The target was a DUF4625 domain-containing protein from Bacteroidales: MRAYVFILMAITGTMLMSCHDTTEGYLKTDSARYVPDTMEIRLQLDETLDAYRMHNMAPWVSPKLQGVIGTSPIEFEVVEVEATEGGNAELFRHLVNVRGGGRMEFPLISDITPGRYRVSLRVFNEGYSHIVKDVFTFIVK

The starting design was a 63-residue minibinder: QEKLIQQLQNEIKQTEQFLQDMEQYRKEQQGQQGQQEQYMDEDDKYYYGFMQKMLEDLKKKLQ

Co-folded model of the target and the binder:
């Protein structure tokens, strides 16, 4: 009976030490930013300016988020969208997609309404999660 | 006419800046480039090519 207790305690202790050795990581977002941190979206596409986008049916695309440092893999998700009066934040949140490195895509054609849409992201890895508030603005015209 | 030229010039500038930012981002990741990062970043590969061709198209319209 007592021998099993010692074996169980030793196994548990070894696992805790091993977890401590293997779970060391970090995630820093203090300097997280987009450069630029805004972009314009044209609801009425211009045959000259948007010709290549229209030909390829390509989404509007942001830069990647700079200033994130941490242990890989680092993941990104949209956690909040705020819109100016007349905007539809819920629709924007549904339509916007964030990819690796924080690159965001917005459909070329949608029912979104004009407005300024401020996006907040969750940036996370296995051990850490941070919110970067109001980090990027889409200006829908 | 002059408004369109200005709009084209602005769009060209934004596209060039986007390409420059992509190059800078890749340089910042250089220290973690032990393995072939080119294959893992297919998204950047696609958008770099897309933006280059869009830039070429815009410049032709200005000429």
């Amino acid at each position: 009976m007592r021998a099993y207790v010692f074996i169980l305690m030793a196994i548990t202790g070894t696992m805790l030490m091993s977890c401590h050795d293997t779970t060391e990581g970090y995630l820093k977002t203090d300097s997280a930013r987009y450069v630029p941190d805004t972009m314009e979206i044209r609801l009425q596409l211009d045959e000259t300016l948007d010709a290549y986008r229209m030909h390829n049916m390509a989404p509007w695309v942001s830069p990647k988020l700079q200033g994130v440092i941490g242990t890989s893999p680092i993941e990104f998700e949209v956690v909040e969208v705020e819109a100016t009066e007349g905007g539809n934040a819920e629709l924007f949140r549904h339509l916007v997609n964030v990819r690796g490195g924080g690159r965001m895509e917005f459909p070329l054609i949608s029912d979104i309404t004009p407005g300024r849409y401020r996006v907040s992201l969750r940036v996370f890895n296995e051990g850490y999660s941070h919110i970067v508030k109001d980090v990027f603005t889409f200006i829908v015209k | 006419q002059e408004k369109l030229i200005q709009q084209l010039q602005n769009e060209i500038k934004q596209t060039e800046q986007f390409l420059q930012d992509m190059e800078q981002y890749r340089k910042e990741q250089q220290g973690q480039q032990g393995q072939q990062e080119q294959y893992m970043d297919e998204d950047d590969k696609y958008y770099y090519g897309f933006m280059q061709k869009m830039l070429e198209d815009l410049k032709k319209k200005l000429q």

At one end of the site, the target offered Thr48 and Leu49 in a loop, then Tyr52, Arg53 and Asn56 in a helix. The site continued over a largely nonpolar stretch from Ala58 to Pro63 and reached a basic patch formed by Lys64, Arg99 and Arg103. The binder met this surface with two helices and the loop between them.

Binding was never measured, and every structure and outcome described here was computed. Each variant was made from the best design so far, called the reference, and compared with it.

## Variant 1: Y47F

Y47F, in the binder's second helix, was predicted to strongly disfavor binding. Tyr47 had rested against target Val61 and Arg103 while hydrogen-bonding to target Glu105. Phenylalanine kept the packing but lacked the hydroxyl for that bond. Giving up a polar contact with nothing in exchange probably caused the drop, and the edit was discarded.

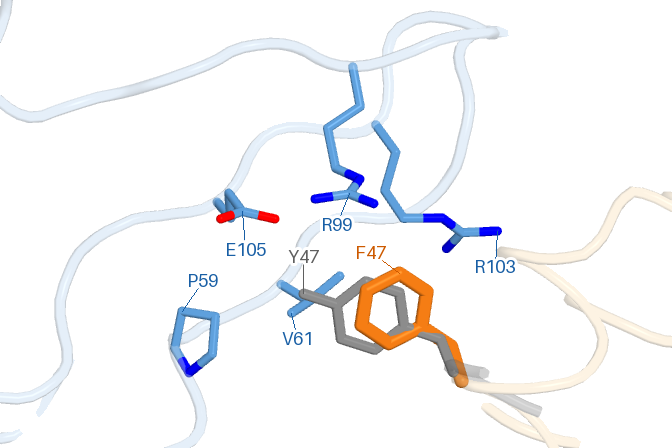
Y47F near target Val61, Arg103 and Glu105, with the old side chain in gray, the new one in orange and target residues in blue. Each close-up shows one of several predicted models, with close polar atoms joined by dashes; the text follows the consensus of the predictions, so the two can differ.

## Variant 2: E11D

With E11D, in the first helix, predicted affinity diminished versus the reference. Binder Glu11 had formed salt bridges with target Arg42 and Arg53. Aspartate, a methylene shorter, reached only Arg42 and still sat near the like charge of target Asp50. Binder Asp43 also lost its bridge to target Arg103. Shorter reach was a likely cause, despite new contacts at target Thr48 and Leu49, and Glu11 stayed.

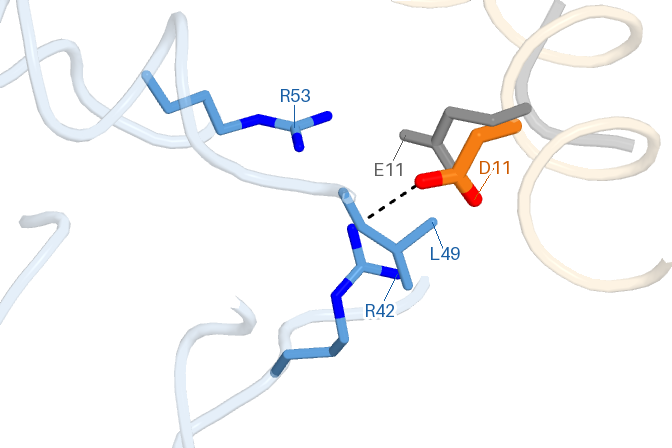
E11D beside target Arg42, Leu49 and Arg53.

## Variant 3: K61R

With K61R engineered into the second helix, the target was expected to find the binder an essentially unchanged partner. Binder Lys61 had leaned on target Thr48, and arginine did likewise. Both side chains are long and positive, and the larger guanidinium group found no additional partner. The reference kept lysine.

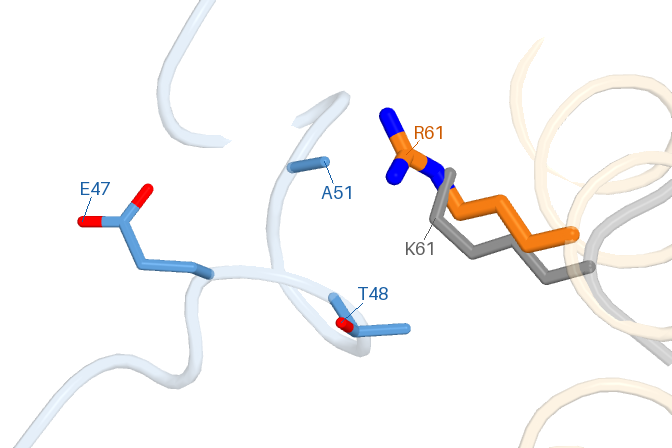
K61R with target Glu47, Thr48 and Ala51.

## Variant 4: D44P

When D44P was applied early in the second helix, predicted binding went down sharply. Binder Asp44 had paired with target Lys64 and Arg103. The proline variant could not be placed reliably on the target, so its contacts were unknown. Proline removes the negative charge and can also distort a helix; either effect may have contributed. The edit was dropped.

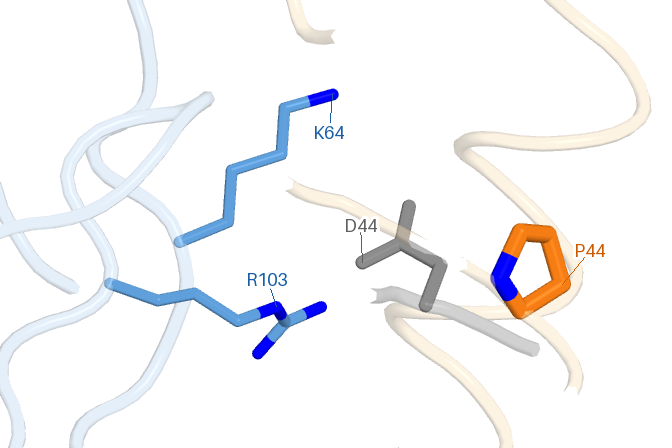
D44P with target Lys64 and Arg103.

## Variant 5: Y47W

Predicted binding by the Y47W variant surpassed that of the reference. In the binder's second helix, tryptophan preserved tyrosine's packing against target Val61 and Arg103, lost the hydrogen bond to Glu105, and extended to target Pro59. Phenylalanine had lost the same bond without any gain, so the broader indole ring probably more than repaid the loss by covering extra nonpolar surface. This variant became the reference.

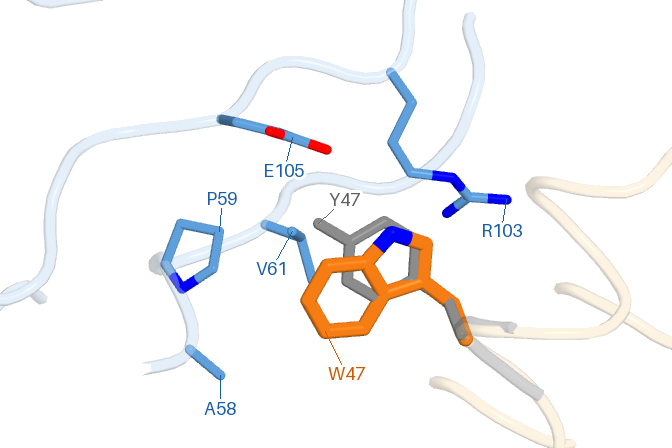
Y47W among target Pro59, Val61, Arg103 and Glu105.

## Variant 6: D21W

D21W, in the first helix, had a neutral influence on modelled binding. Binder Asp21 had only grazed target Val35 and Pro36, whereas tryptophan lay against both. Elsewhere, packing was added at target Lys64 and Gln66, but binder Phe18 left target Val61 and binder Asp43 lost its bridge to target Arg99. The gains and losses may have cancelled, and the edit was not kept.

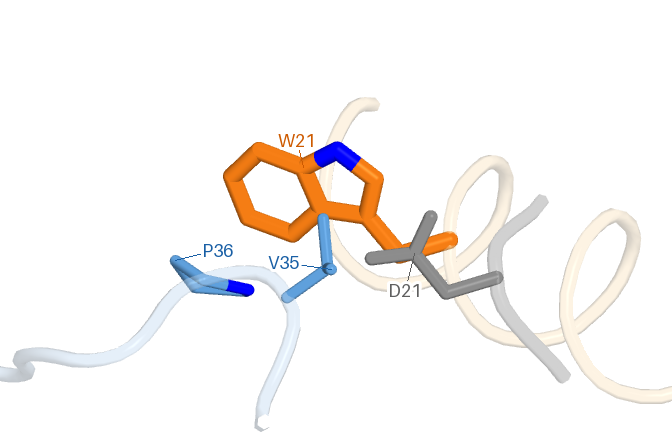
D21W next to target Val35 and Pro36.

## Variant 7: L4I

With L4I, near the start of the first helix, predicted affinity was retained. Binder Leu4 had touched target Thr48, and isoleucine reached target Leu49 as well. Binder Asp44 also gained packing against target Lys64. These additions brought no clear benefit, suggesting that either aliphatic shape suited this edge of the site. Leu4 remained.

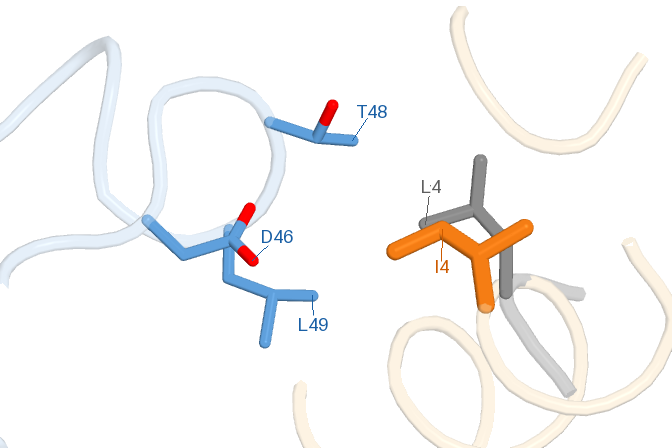
L4I near target Asp46, Thr48 and Leu49.

## Variant 8: L8I

Engineering L8I into the first helix left the binder, by prediction, about as tight a partner as before. Binder Leu8 had nestled against target Thr48 and Leu49, which isoleucine, branching closer to the backbone, scarcely reached. Target Leu49 also lost contact with binder Leu58 and gained it with binder Glu11. Close packing from position 8 appeared dispensable, and the reference stood.

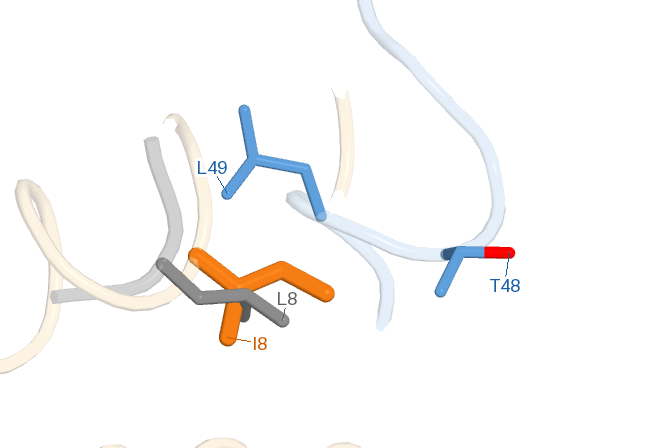
L8I beside target Thr48 and Leu49.

## Variant 9: D57V

When D57V was applied to the second helix, computed binding stayed flat. Binder Asp57 had made only glancing contact with target Ala51 and Tyr52, and valine merely brushed Tyr52. The position seemed too peripheral for a switch from charged to nonpolar to matter. The edit was set aside.

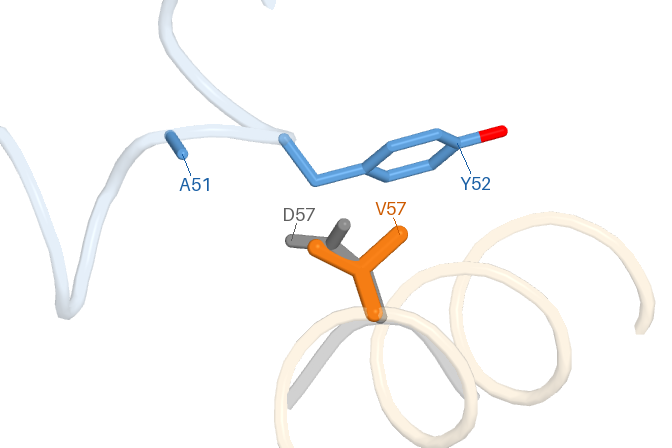
D57V with target Ala51 and Tyr52.

## Variant 10: W47M

Predicted binding by the W47M variant trailed far behind that of the reference. Methionine, in the second helix, still met target Val61 and Arg103 but lost tryptophan's contact with Pro59, and binder Phe50 came away from target Arg53. Like phenylalanine, methionine supplied neither the Pro59 packing nor the hydrogen bond to target Glu105, which may explain why both fared so poorly. Trp47 was retained.

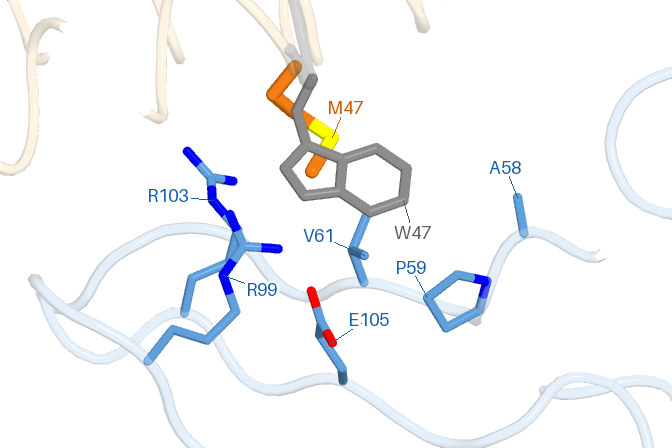
W47M among target Pro59, Val61, Arg103 and Glu105.

## Variant 11: Q7L

Q7L, in the first helix, was predicted to neither favor nor disfavor binding. Binder Gln7 had lain against target Leu49, and leucine took over that contact without adding another. Although a pair of leucines is a natural hydrophobic match, glutamine's methylene groups apparently served just as well. The reference was unchanged.

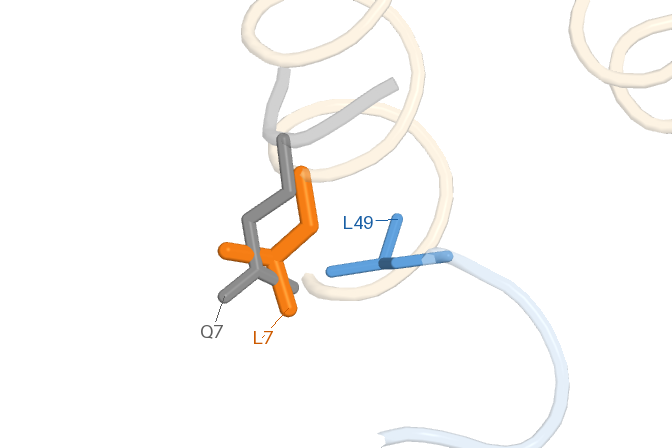
Q7L next to target Leu49.

## Variant 12: F50L

With F50L, in the second helix, computed affinity fell below that of the reference. The ring of binder Phe50 had spanned target Tyr52, Arg53, Asn56 and Ala58, of which leucine held only Asn56. Binder Phe18 also lost target Pro63, while binder Lys61 gained a hydrogen bond to the backbone of target Thr48. The smaller side chain probably could not cover this broad patch, and Phe50 stayed.

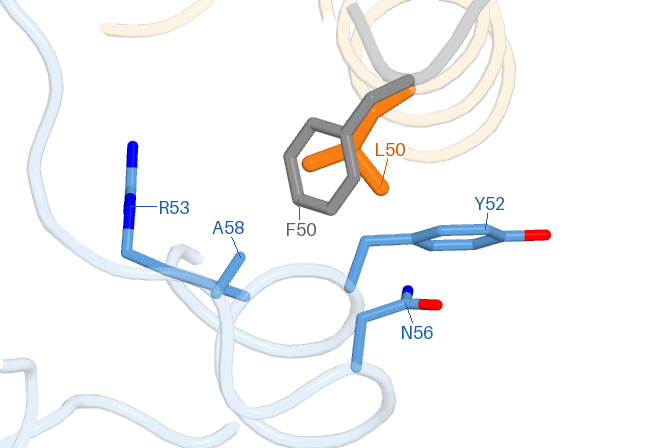
F50L with target Tyr52, Arg53, Asn56 and Ala58.

## Variant 13: D21S

With D21S engineered into the first helix, the target was predicted to find the binder a tighter partner. Binder Asp21 had hardly engaged target Val35 and Pro36. Serine hydrogen-bonded to the Val35 backbone and to target Gln66, and settled against target Pro63. Further along the helix, binder Gln24 gained a hydrogen bond to Gln66, while binder Tyr25 and Glu28 packed against target Leu65 and Gln66, respectively.

Some packing at target Thr48 was lost, as was the bridge from binder Asp43 to target Arg99. Tryptophan had also removed the charge at position 21, without benefit, so the gain plausibly came from a small hydroxyl side chain letting the helix sit closer. This variant, carrying Y47W+D21S, became the reference.

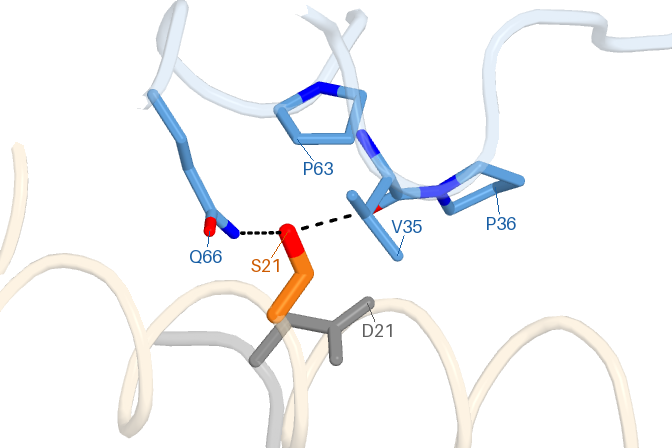
D21S among target Val35, Pro36, Pro63 and Gln66.

## Variant 14: K53G

Applying K53G to the second helix left predicted binding level. Binder Lys53 had lain against target Tyr52, which glycine, lacking a side chain, could hardly reach. Target Arg53 also lost its contacts with binder Glu11 and Met54, although Glu11 gained packing with target Leu49 and escaped the like charge of target Asp50. That relief may have offset the losses. The edit was not carried forward.

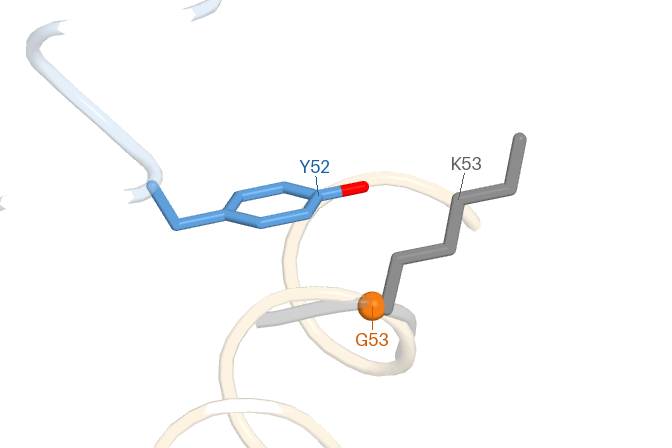
K53G beside target Tyr52.

## Variant 15: F18T

Modelled binding by the F18T variant trailed that of the reference. From the first helix, binder Phe18 had covered target Val61, Ser62 and Pro63, whereas threonine made no lasting contact. Binder Ser21 also lost its packing against Pro63, and contacts around target Thr48 were rearranged. A short, polar side chain probably left the nonpolar middle of the site poorly covered. Phe18 was kept.

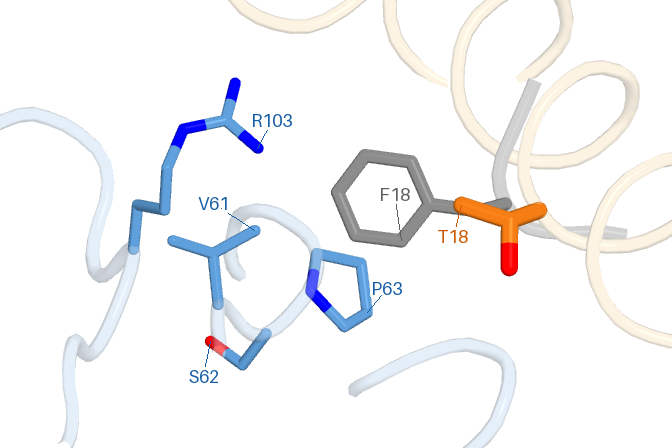
F18T near target Val61, Ser62 and Pro63.

## Variant 16: M54Q

M54Q, in the second helix, had a neutral influence on predicted binding. Binder Met54 had pressed against target Tyr52 and Arg53, which the more polar glutamine only skimmed. Binder Glu11 lost its salt bridge to Arg53, while binder Asp43 regained one to target Arg99. The methionine packing seemed to contribute little on balance, and the reference stayed as it was.

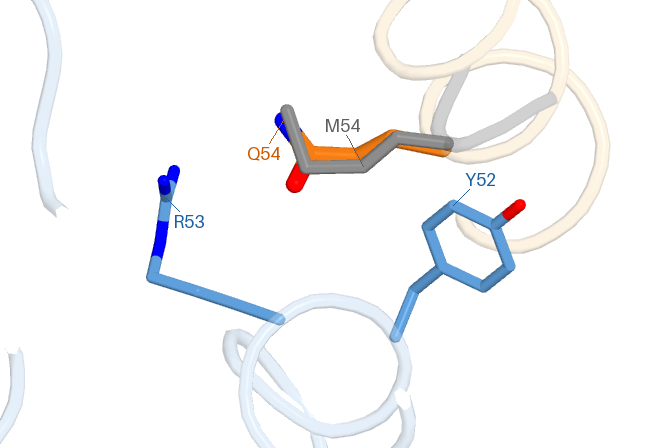
M54Q with target Tyr52 and Arg53.

## Variant 17: M22E

With M22E, in the first helix, expected affinity remained at about the level of the reference. Binder Met22 had been only faintly in contact with target Arg103. Glutamate formed a salt bridge with it, packed against target Pro63 and hydrogen-bonded to the backbone of target Lys64, and further contacts appeared elsewhere. An acid suits this basic patch, so the contacts did not explain the lack of improvement. Met22 remained.

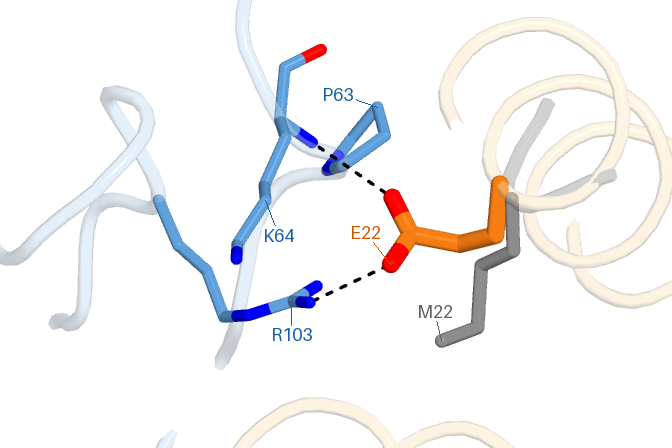
M22E among target Pro63, Lys64 and Arg103.

## Variant 18: D43E

Building D43E into the second helix was predicted to give the target a partner neither tighter nor looser. Binder Asp43 had bridged to target Arg103; the longer glutamate instead packed and paired with target Arg99, still near the like charge of target Glu105. Binder Lys61 also regained packing with target Thr48. Swapping arginine partners looked like an even trade, and the edit was not adopted.

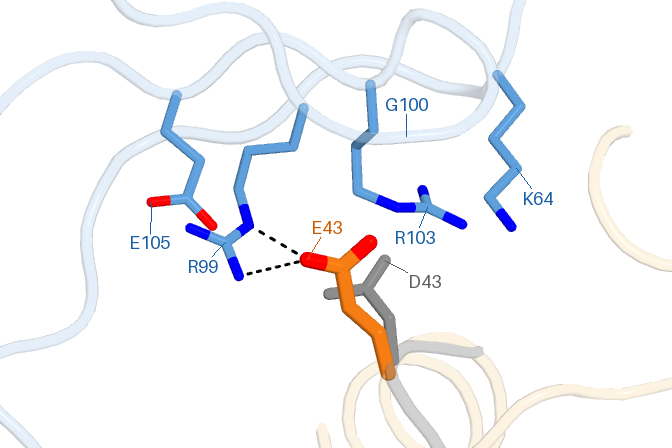
D43E near target Arg99, Arg103 and Glu105.

## The final design

The best design carried Y47W+D21S and was predicted to bind far better than the start, with a confidently modelled interface: QEKLIQQLQNEIKQTEQFLQSMEQYRKEQQGQQGQQEQYMDEDDKYWYGFMQKMLEDLKKKLQ

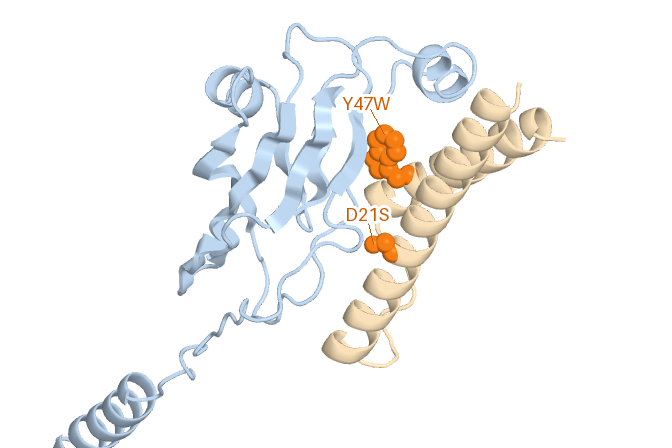
The whole final complex, with the target in pale blue, the binder in pale orange, and binder Ser21 and Trp47 as orange spheres.

## What the target wants from a binder

The predictions favored aromatic side chains at the core of the interface. Binder position 47 did best with tryptophan, which in the final complex covered target Ala58, Pro59, Val61 and Arg103. Binder Phe18 lay over target Val61 to Pro63, and binder Phe50 over target Tyr52, Arg53, Asn56 and Ala58. At binder position 21, the preference was for a small serine able to hydrogen-bond to target Gln66 and the Val35 backbone.

Around this core, the predictions favored acids that reached the target's basic residues: binder Glu11 for Arg42 and Arg53, and probably binder Asp44 for Lys64 and Arg103, although only proline was tried in its place. Binder positions 4, 7, 8, 22, 43, 53, 54, 57 and 61 each tolerated the one edit tested, and extra contacts alone did not ensure better predicted binding. The changes to avoid, by these predictions, were phenylalanine or methionine at binder position 47, smaller nonaromatic side chains at 18 and 50, a shorter acid at 11, and proline at 44.